Designing a nanobody against an ArsR-family regulator from Geotalea

The site on this helix-turn-helix transcriptional regulator poses a problem of mixed chemistry. Its largely helical surface sets leucine, isoleucine and valine among acidic and basic side chains, so a binder has to cover greasy groups while leaving the neighbouring charges with partners or with water. All structures here are predicted, and every verdict on binding is computed from those models rather than measured.

The target sequence is: MTVEEQALLIRILGHPVRLRIVTELGDRCVCVKEMWQHLCLPQAVVSQHLKVLKESGIVTARREGTRVCYSLQAELMAELVTVLSPRKVPAPCASDPSGRQ

The starting nanobody, 119 residues long, is: QVQLQESGGGLVQAGGSLRLSCAASGTDFRNNGMGWYRQAPGKQREWVAGIYSSGRTNYADFVKGRFTISRDNAKNTVFLQMNSLKPEDTAVYYCNRLFQGLDGEEDPWGKGTQVTVSS

Numbering runs sequentially along each chain and follows no antibody scheme. At the start, the binder's CDR2 loop lies against target Glu5 and Ser56, while CDR3 covers the hydrophobic patch of target Leu8, Ile12 and Val52 and forms salt bridges with target Arg11 and Arg18. Every swap is in the binder, and each variant is built on and compared with the working design, meaning the best one so far.

With aspartate in place of Gly101 in CDR3, predicted affinity is about maintained. Neither residue keeps a steady contact with the target. Nearby, binder Asp103 moves its salt bridge from target Arg18 to Arg11, and binder Leu102 comes to rest on Arg11. This looks like an even trade, and the starting sequence remains the working design.

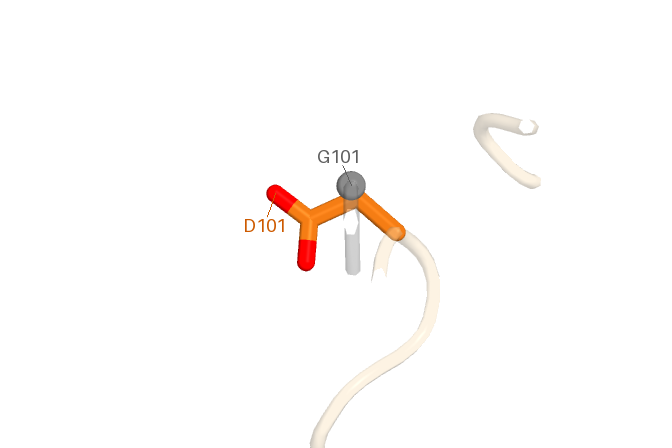
Aspartate in place of Gly101, with no target residue close enough to draw; close-ups show the old side chain in gray, the new one in orange and target residues in blue. Each close-up shows one of several predicted models, with close polar atoms joined by dashes; the text goes by what most predictions agree on, which may be fewer bonds.

Putting glycine in place of Asn31 in CDR1 and isoleucine in place of Ser54 in CDR2 greatly destabilizes the modelled complex. Asn31 lies against target Glu4, and Ser54 hydrogen-bonds to target Glu5. Glycine has no side chain to pack and isoleucine no hydroxyl to offer, but the variant cannot be docked reliably, so neither swap can be singled out. Both are dropped.

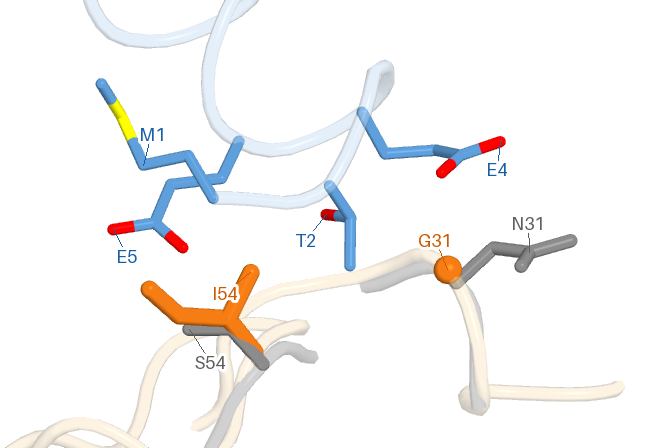
Glycine in place of Asn31 and isoleucine in place of Ser54, laid onto the earlier pose beside target Met1, Thr2, Glu4 and Glu5.

Carrying histidine in place of Asn58 in CDR2, the binder is improved in predicted binding. Asparagine hydrogen-bonds to the backbone of target Lys54 and Glu55. Histidine keeps the Glu55 bond and also lays its ring across target Glu55, Ser56 and Gly57, while the binder's framework Tyr37 gains a hydrogen bond to Glu55. The broader fit seems to outweigh the loss of a few polar contacts, and His58 joins the working design.

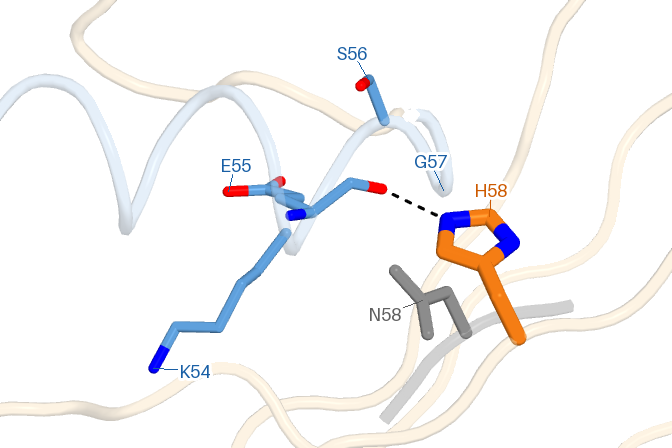
Histidine in place of Asn58, with target Lys54, Glu55, Ser56 and Gly57.

Swapped into CDR3, phenylalanine in place of Leu102 does little to alter predicted binding. Leucine only grazes the target, whereas the larger ring settles on target Leu8, Arg11, Ile12 and Val52. The contacts do not explain why this fuller cover brings no gain, and the swap is set aside.

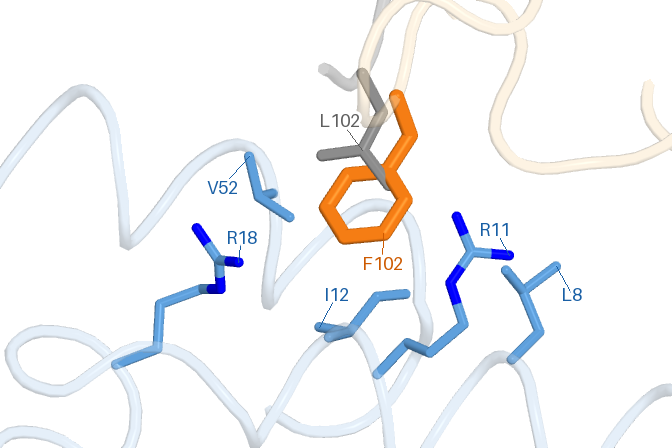
Phenylalanine in place of Leu102, with target Leu8, Arg11, Ile12, Arg18 and Val52.

Should the binder carry histidine in place of Asn31 in CDR1, its affinity is expected to hold roughly steady. Both residues hydrogen-bond to target Thr2 through their backbone, which needs no particular side chain, and the packing simply shifts from target Glu4 to Thr2. Asn31 stays.

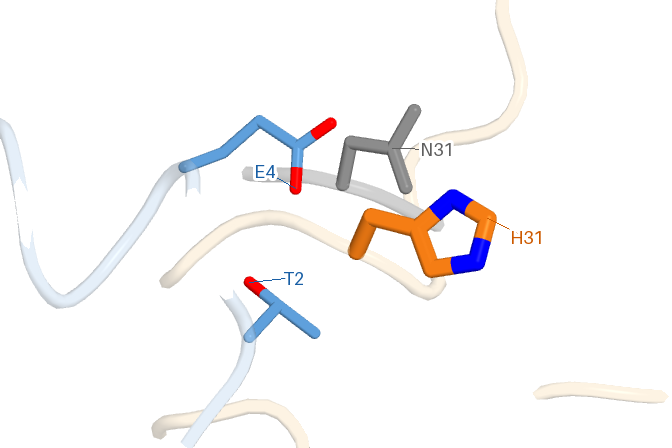
Histidine in place of Asn31, with target Thr2 and Glu4.

With tyrosine in place of Ser53 and threonine in place of Arg56, both in CDR2, predicted affinity falls steeply. In the working design, Ser53 hydrogen-bonds to target Glu5, while Arg56 lies on target Leu76 and pairs with Glu79. The variant has no dependable pose. Tyrosine may crowd a spot sized for serine, and threonine lacks arginine's reach and charge, but either could be responsible and neither is kept.

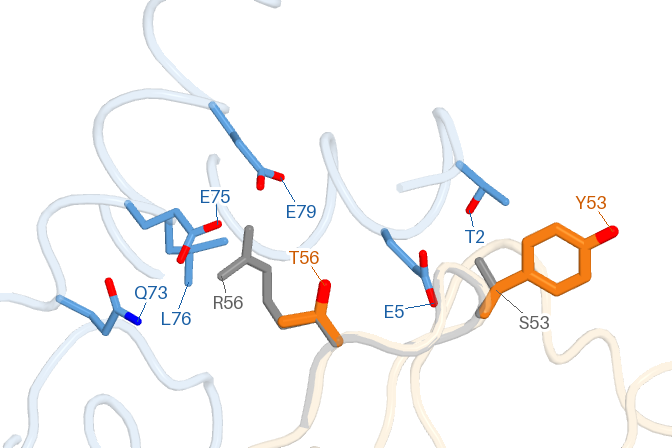
Tyrosine in place of Ser53 and threonine in place of Arg56, laid onto the earlier pose beside target Thr2, Glu5, Leu76 and Glu79.

Aspartate in place of Tyr52 in CDR2 severely destabilizes the predicted complex. The tyrosine rests on target Glu5 and Ser56 and hydrogen-bonds to the Ser56 backbone. With aspartate, the model finds no convincing placement for the binder. Losing the ring and setting a negative charge near Glu5 probably both hurt, and Tyr52 is retained.

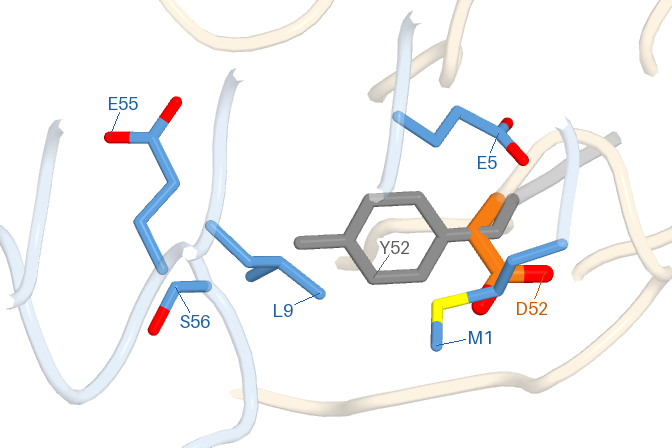
Aspartate in place of Tyr52, laid onto the earlier pose beside target Met1, Glu5, Leu9, Glu55 and Ser56.

Carrying methionine in place of Asn31 in CDR1 and arginine in place of Tyr52 in CDR2, the binder is heavily impaired in predicted binding. Methionine gives up the contacts with target Thr2 and Glu4. Arginine forms a salt bridge with target Glu5 and keeps the bond to the Ser56 backbone, but neither it nor binder His58 now packs against Ser56. A matching charge is not enough to rescue this pair, which is discarded.

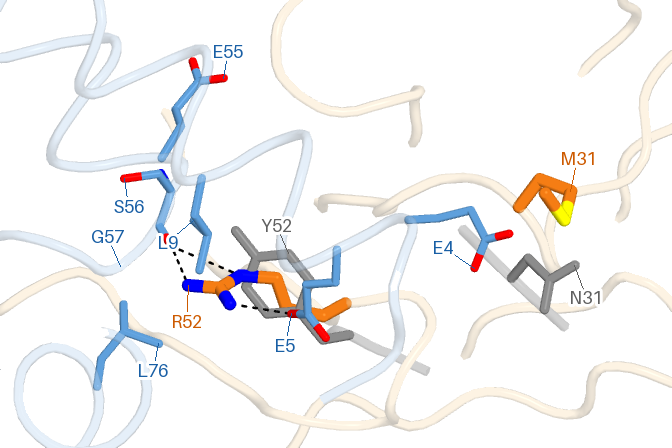
Methionine in place of Asn31 and arginine in place of Tyr52, with target Glu4, Glu5, Ser56 and Leu76.

Introduced together in CDR2, serine in place of Arg56 and serine in place of His58 impair modelled binding. Position 56 loses its hold on target Leu76 and Glu79. Position 58 still hydrogen-bonds to the backbone of target Glu55 but no longer covers Glu55 through Gly57. Lost surface at either position could account for the drop, and the working design keeps both larger residues.

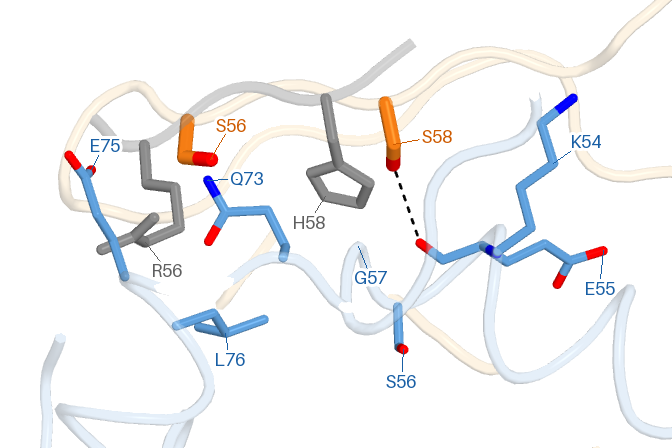
Serines in place of Arg56 and His58, with target Glu55, Ser56, Gly57 and Leu76.

Should CDR2 carry histidine in place of Tyr52 and asparagine in place of Arg56, affinity is predicted to fall. Histidine preserves the bond to the backbone of target Ser56, adds one to Glu5 and touches Met1 and Leu76, though it stops packing on Ser56. Asparagine makes no lasting contact where arginine reaches target Leu76 and Glu79. That loss is a plausible cause, but it is not tested alone. Neither swap is carried forward.

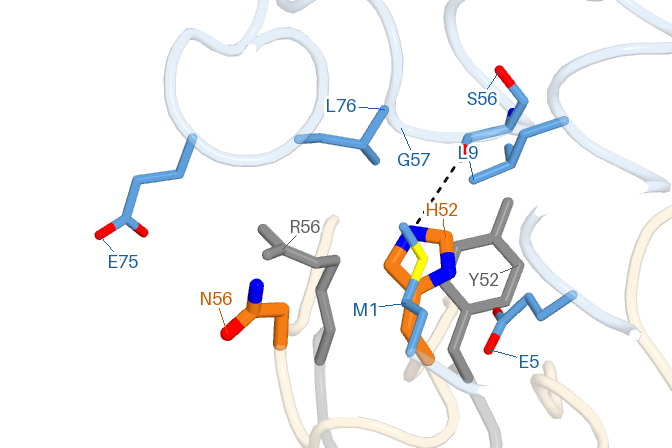
Histidine in place of Tyr52 and asparagine in place of Arg56, with target Met1, Glu5, Ser56 and Leu76.

With leucine in place of Phe99 in CDR3, predicted affinity increases. Leucine keeps phenylalanine's contacts with target Leu8, Ile12, Glu55 and Ser56, along with the hydrogen bond from its own backbone to Glu55, and it also reaches target Val52. The smaller, branched side chain may nestle into this patch better than a flat ring. Leu99 enters the working design.

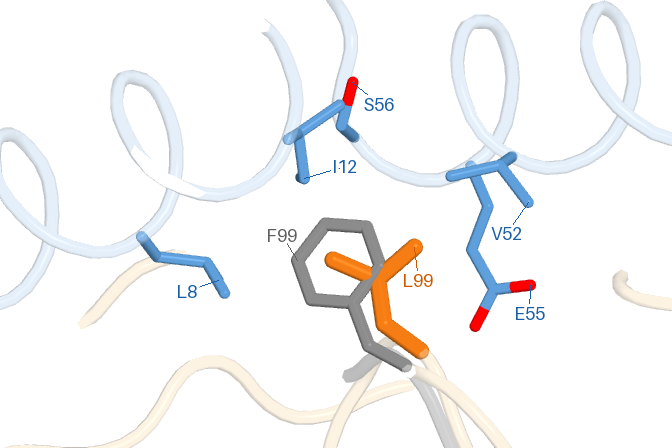
Leucine in place of Phe99, with target Leu8, Ile12, Val52, Glu55 and Ser56.

Placing asparagine instead of Gln100 and phenylalanine in place of Leu102, both in CDR3, stabilizes the computed complex. Either amide at position 100 only brushes target Glu55. Where leucine leans on target Arg11 alone, phenylalanine spreads over Leu8, Arg11, Ile12, Arg18 and Val52, and the binder's polar contacts with target Thr2 and Glu5 rearrange. Phe102 made little difference earlier, so the gain may come from Asn100, from the pair, or from having Leu99 nearby. Both swaps are carried forward.

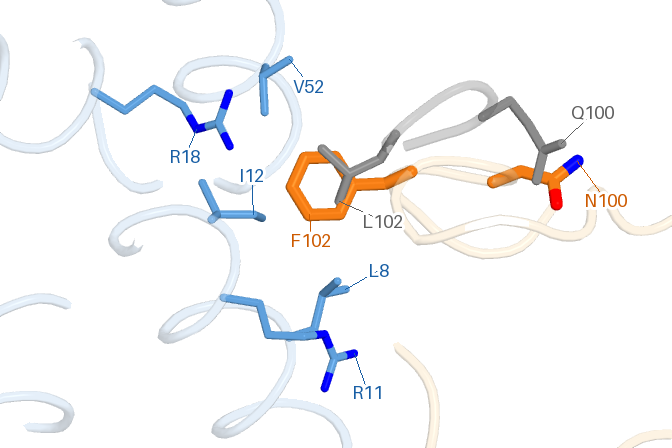
Asparagine in place of Gln100 and phenylalanine in place of Leu102, with target Leu8, Arg11, Ile12, Arg18 and Val52.

Carrying tyrosine in place of His58 in CDR2, the binder is essentially unchanged in predicted binding. Tyrosine also covers target Ser56 and Gly57 and bonds to the Glu55 backbone. It packs on Glu55 too, but the bond to Gly57 goes, as do the hydrogen bonds from binder Tyr37 and Leu99 to Glu55. Either ring appears to serve, and His58 stays.

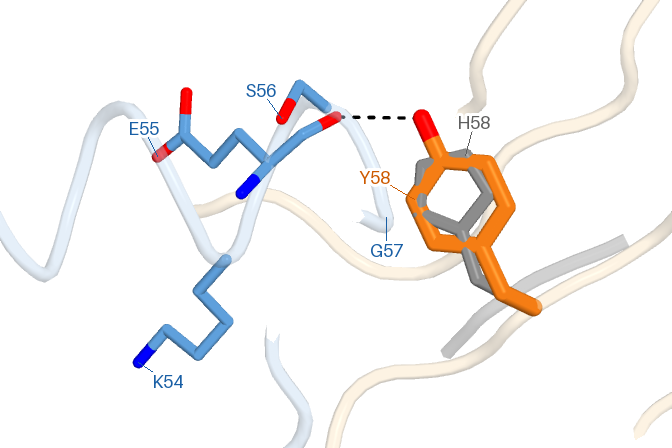
Tyrosine in place of His58, with target Lys54, Glu55, Ser56 and Gly57.

Swapped back into CDR3, phenylalanine in place of Leu99 impairs predicted binding. The ring touches target Ile12, Val52, Glu55 and Ser56 as leucine does, plus Leu8. However, the backbone hydrogen bond to Glu55 disappears, and binder Tyr37 lets go of the same glutamate. The extra bulk may disturb the fit around Glu55, and leucine, now favored in two backgrounds, remains.

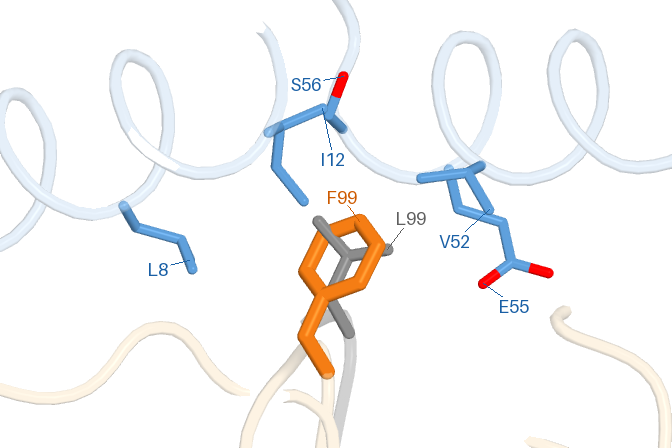
Phenylalanine in place of Leu99, with target Leu8, Ile12, Val52, Glu55 and Ser56.

Should the binder carry serine in place of Arg30 in CDR1 and leucine in place of Tyr52 in CDR2, its affinity is expected to fall. Arg30 only skims target Thr2, and serine has no stable contact. Leucine loses tyrosine's packing on target Met1, Glu5 and Ser56 and cannot supply its hydrogen bond, while binder Arg56 slips off target Glu75 and Leu76. Position 52 is the likelier cause, though the pair cannot prove it. Both swaps are dropped.

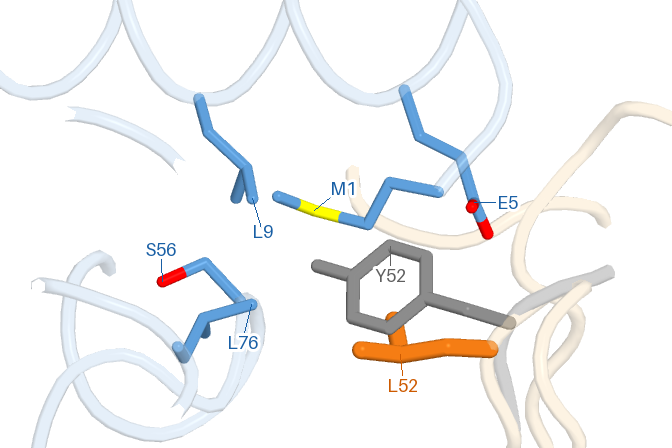
Leucine in place of Tyr52, with target Met1, Glu5, Leu9, Ser56 and Leu76.

With histidine in place of Arg56 in CDR2, computed affinity is broadly maintained. Histidine gives up target Glu75 and the salt bridge with Glu79, but still lies on Leu76 and picks up Gln73. Binder Asp61 also pairs with target Lys54. Covering Leu76 may matter more than charge, since the serine and asparagine in earlier variants fail to reach it. Arg56 stays.

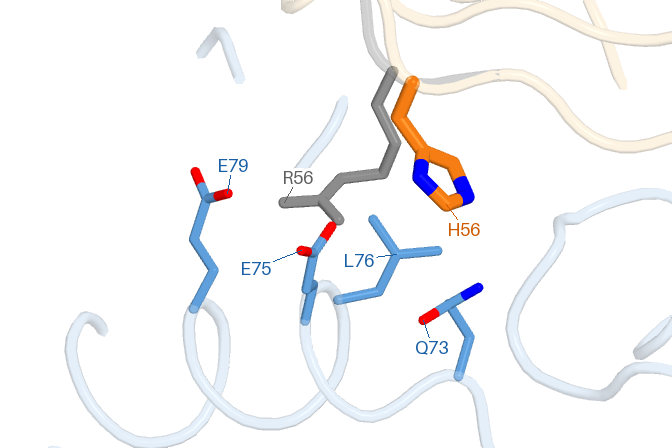
Histidine in place of Arg56, with target Gln73, Glu75, Leu76 and Glu79.

Tyrosine in place of Asn100 in CDR3 destabilizes the modelled complex. Both residues make only glancing contact with target Glu55, so the contacts offer no explanation. An effect on the loop's shape is possible, and Asn100 is kept.

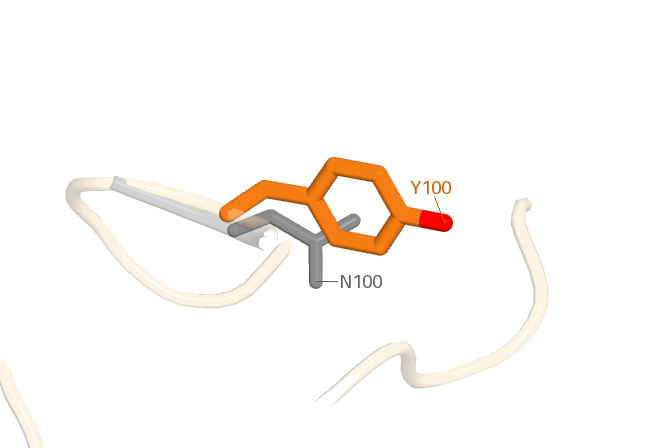
Tyrosine in place of Asn100, with no target residue close enough to draw.

Carrying leucine in place of Arg30 in CDR1, the binder is about unchanged in predicted binding. Each side chain scarcely meets target Thr2, which suggests that the charge here contributes little. Arg30 remains.

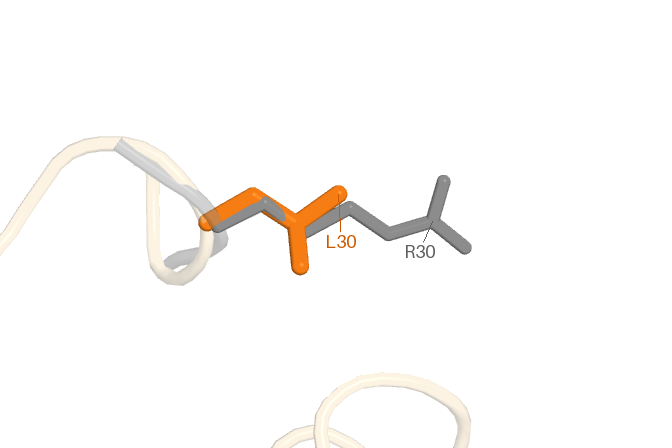
Leucine in place of Arg30, with no target residue close enough to draw.

The best design overall carries His58, Leu99, Asn100 and Phe102. It has a confidently modelled interface and is predicted to bind far better than the starting nanobody.

Its sequence is: QVQLQESGGGLVQAGGSLRLSCAASGTDFRNNGMGWYRQAPGKQREWVAGIYSSGRTHYADFVKGRFTISRDNAKNTVFLQMNSLKPEDTAVYYCNRLLNGFDGEEDPWGKGTQVTVSS

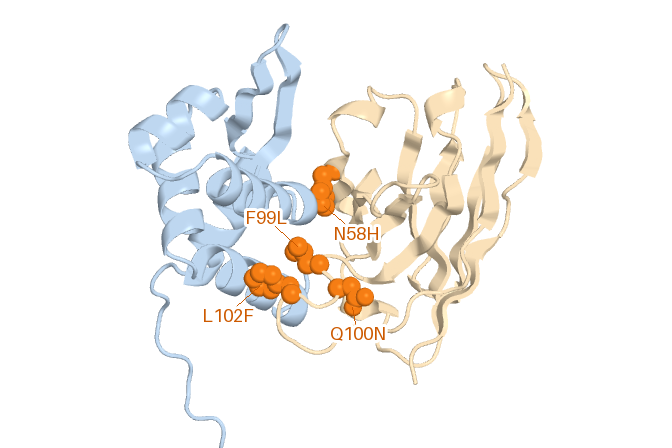
The whole final complex, with the target in pale blue, the binder in pale orange and the side chains that differ from the start as orange spheres.

The predictions favor a binder that closely surrounds target Glu55, Ser56 and Gly57. In CDR2, that means tyrosine at position 52, which both packs and hydrogen-bonds, and a polar ring, histidine or tyrosine, at 58. Position 56 appears to need a side chain that reaches target Leu76, as arginine and histidine do. Ser53 supplies hydrogen bonding to target Glu5, and framework Tyr37 and Trp47 rest against Glu55.

In CDR3, the models prefer leucine to phenylalanine at 99, against target Ile12 and Val52. Alongside it they favor Asn100 and Phe102 as a pair, with the ring spanning the hydrophobic patch and its flanking arginines, and Asp103 pairing with target Arg11. Positions 30 and 101 tolerate the single swaps tried, and 31 accepts histidine.

The predictions argue against aspartate at 52 and bulky rings at 99 or 100. Less firmly, because the evidence comes from paired swaps, they discourage other replacements of Tyr52, short side chains at 56 or 58, and bulk in place of the serines at 53 and 54.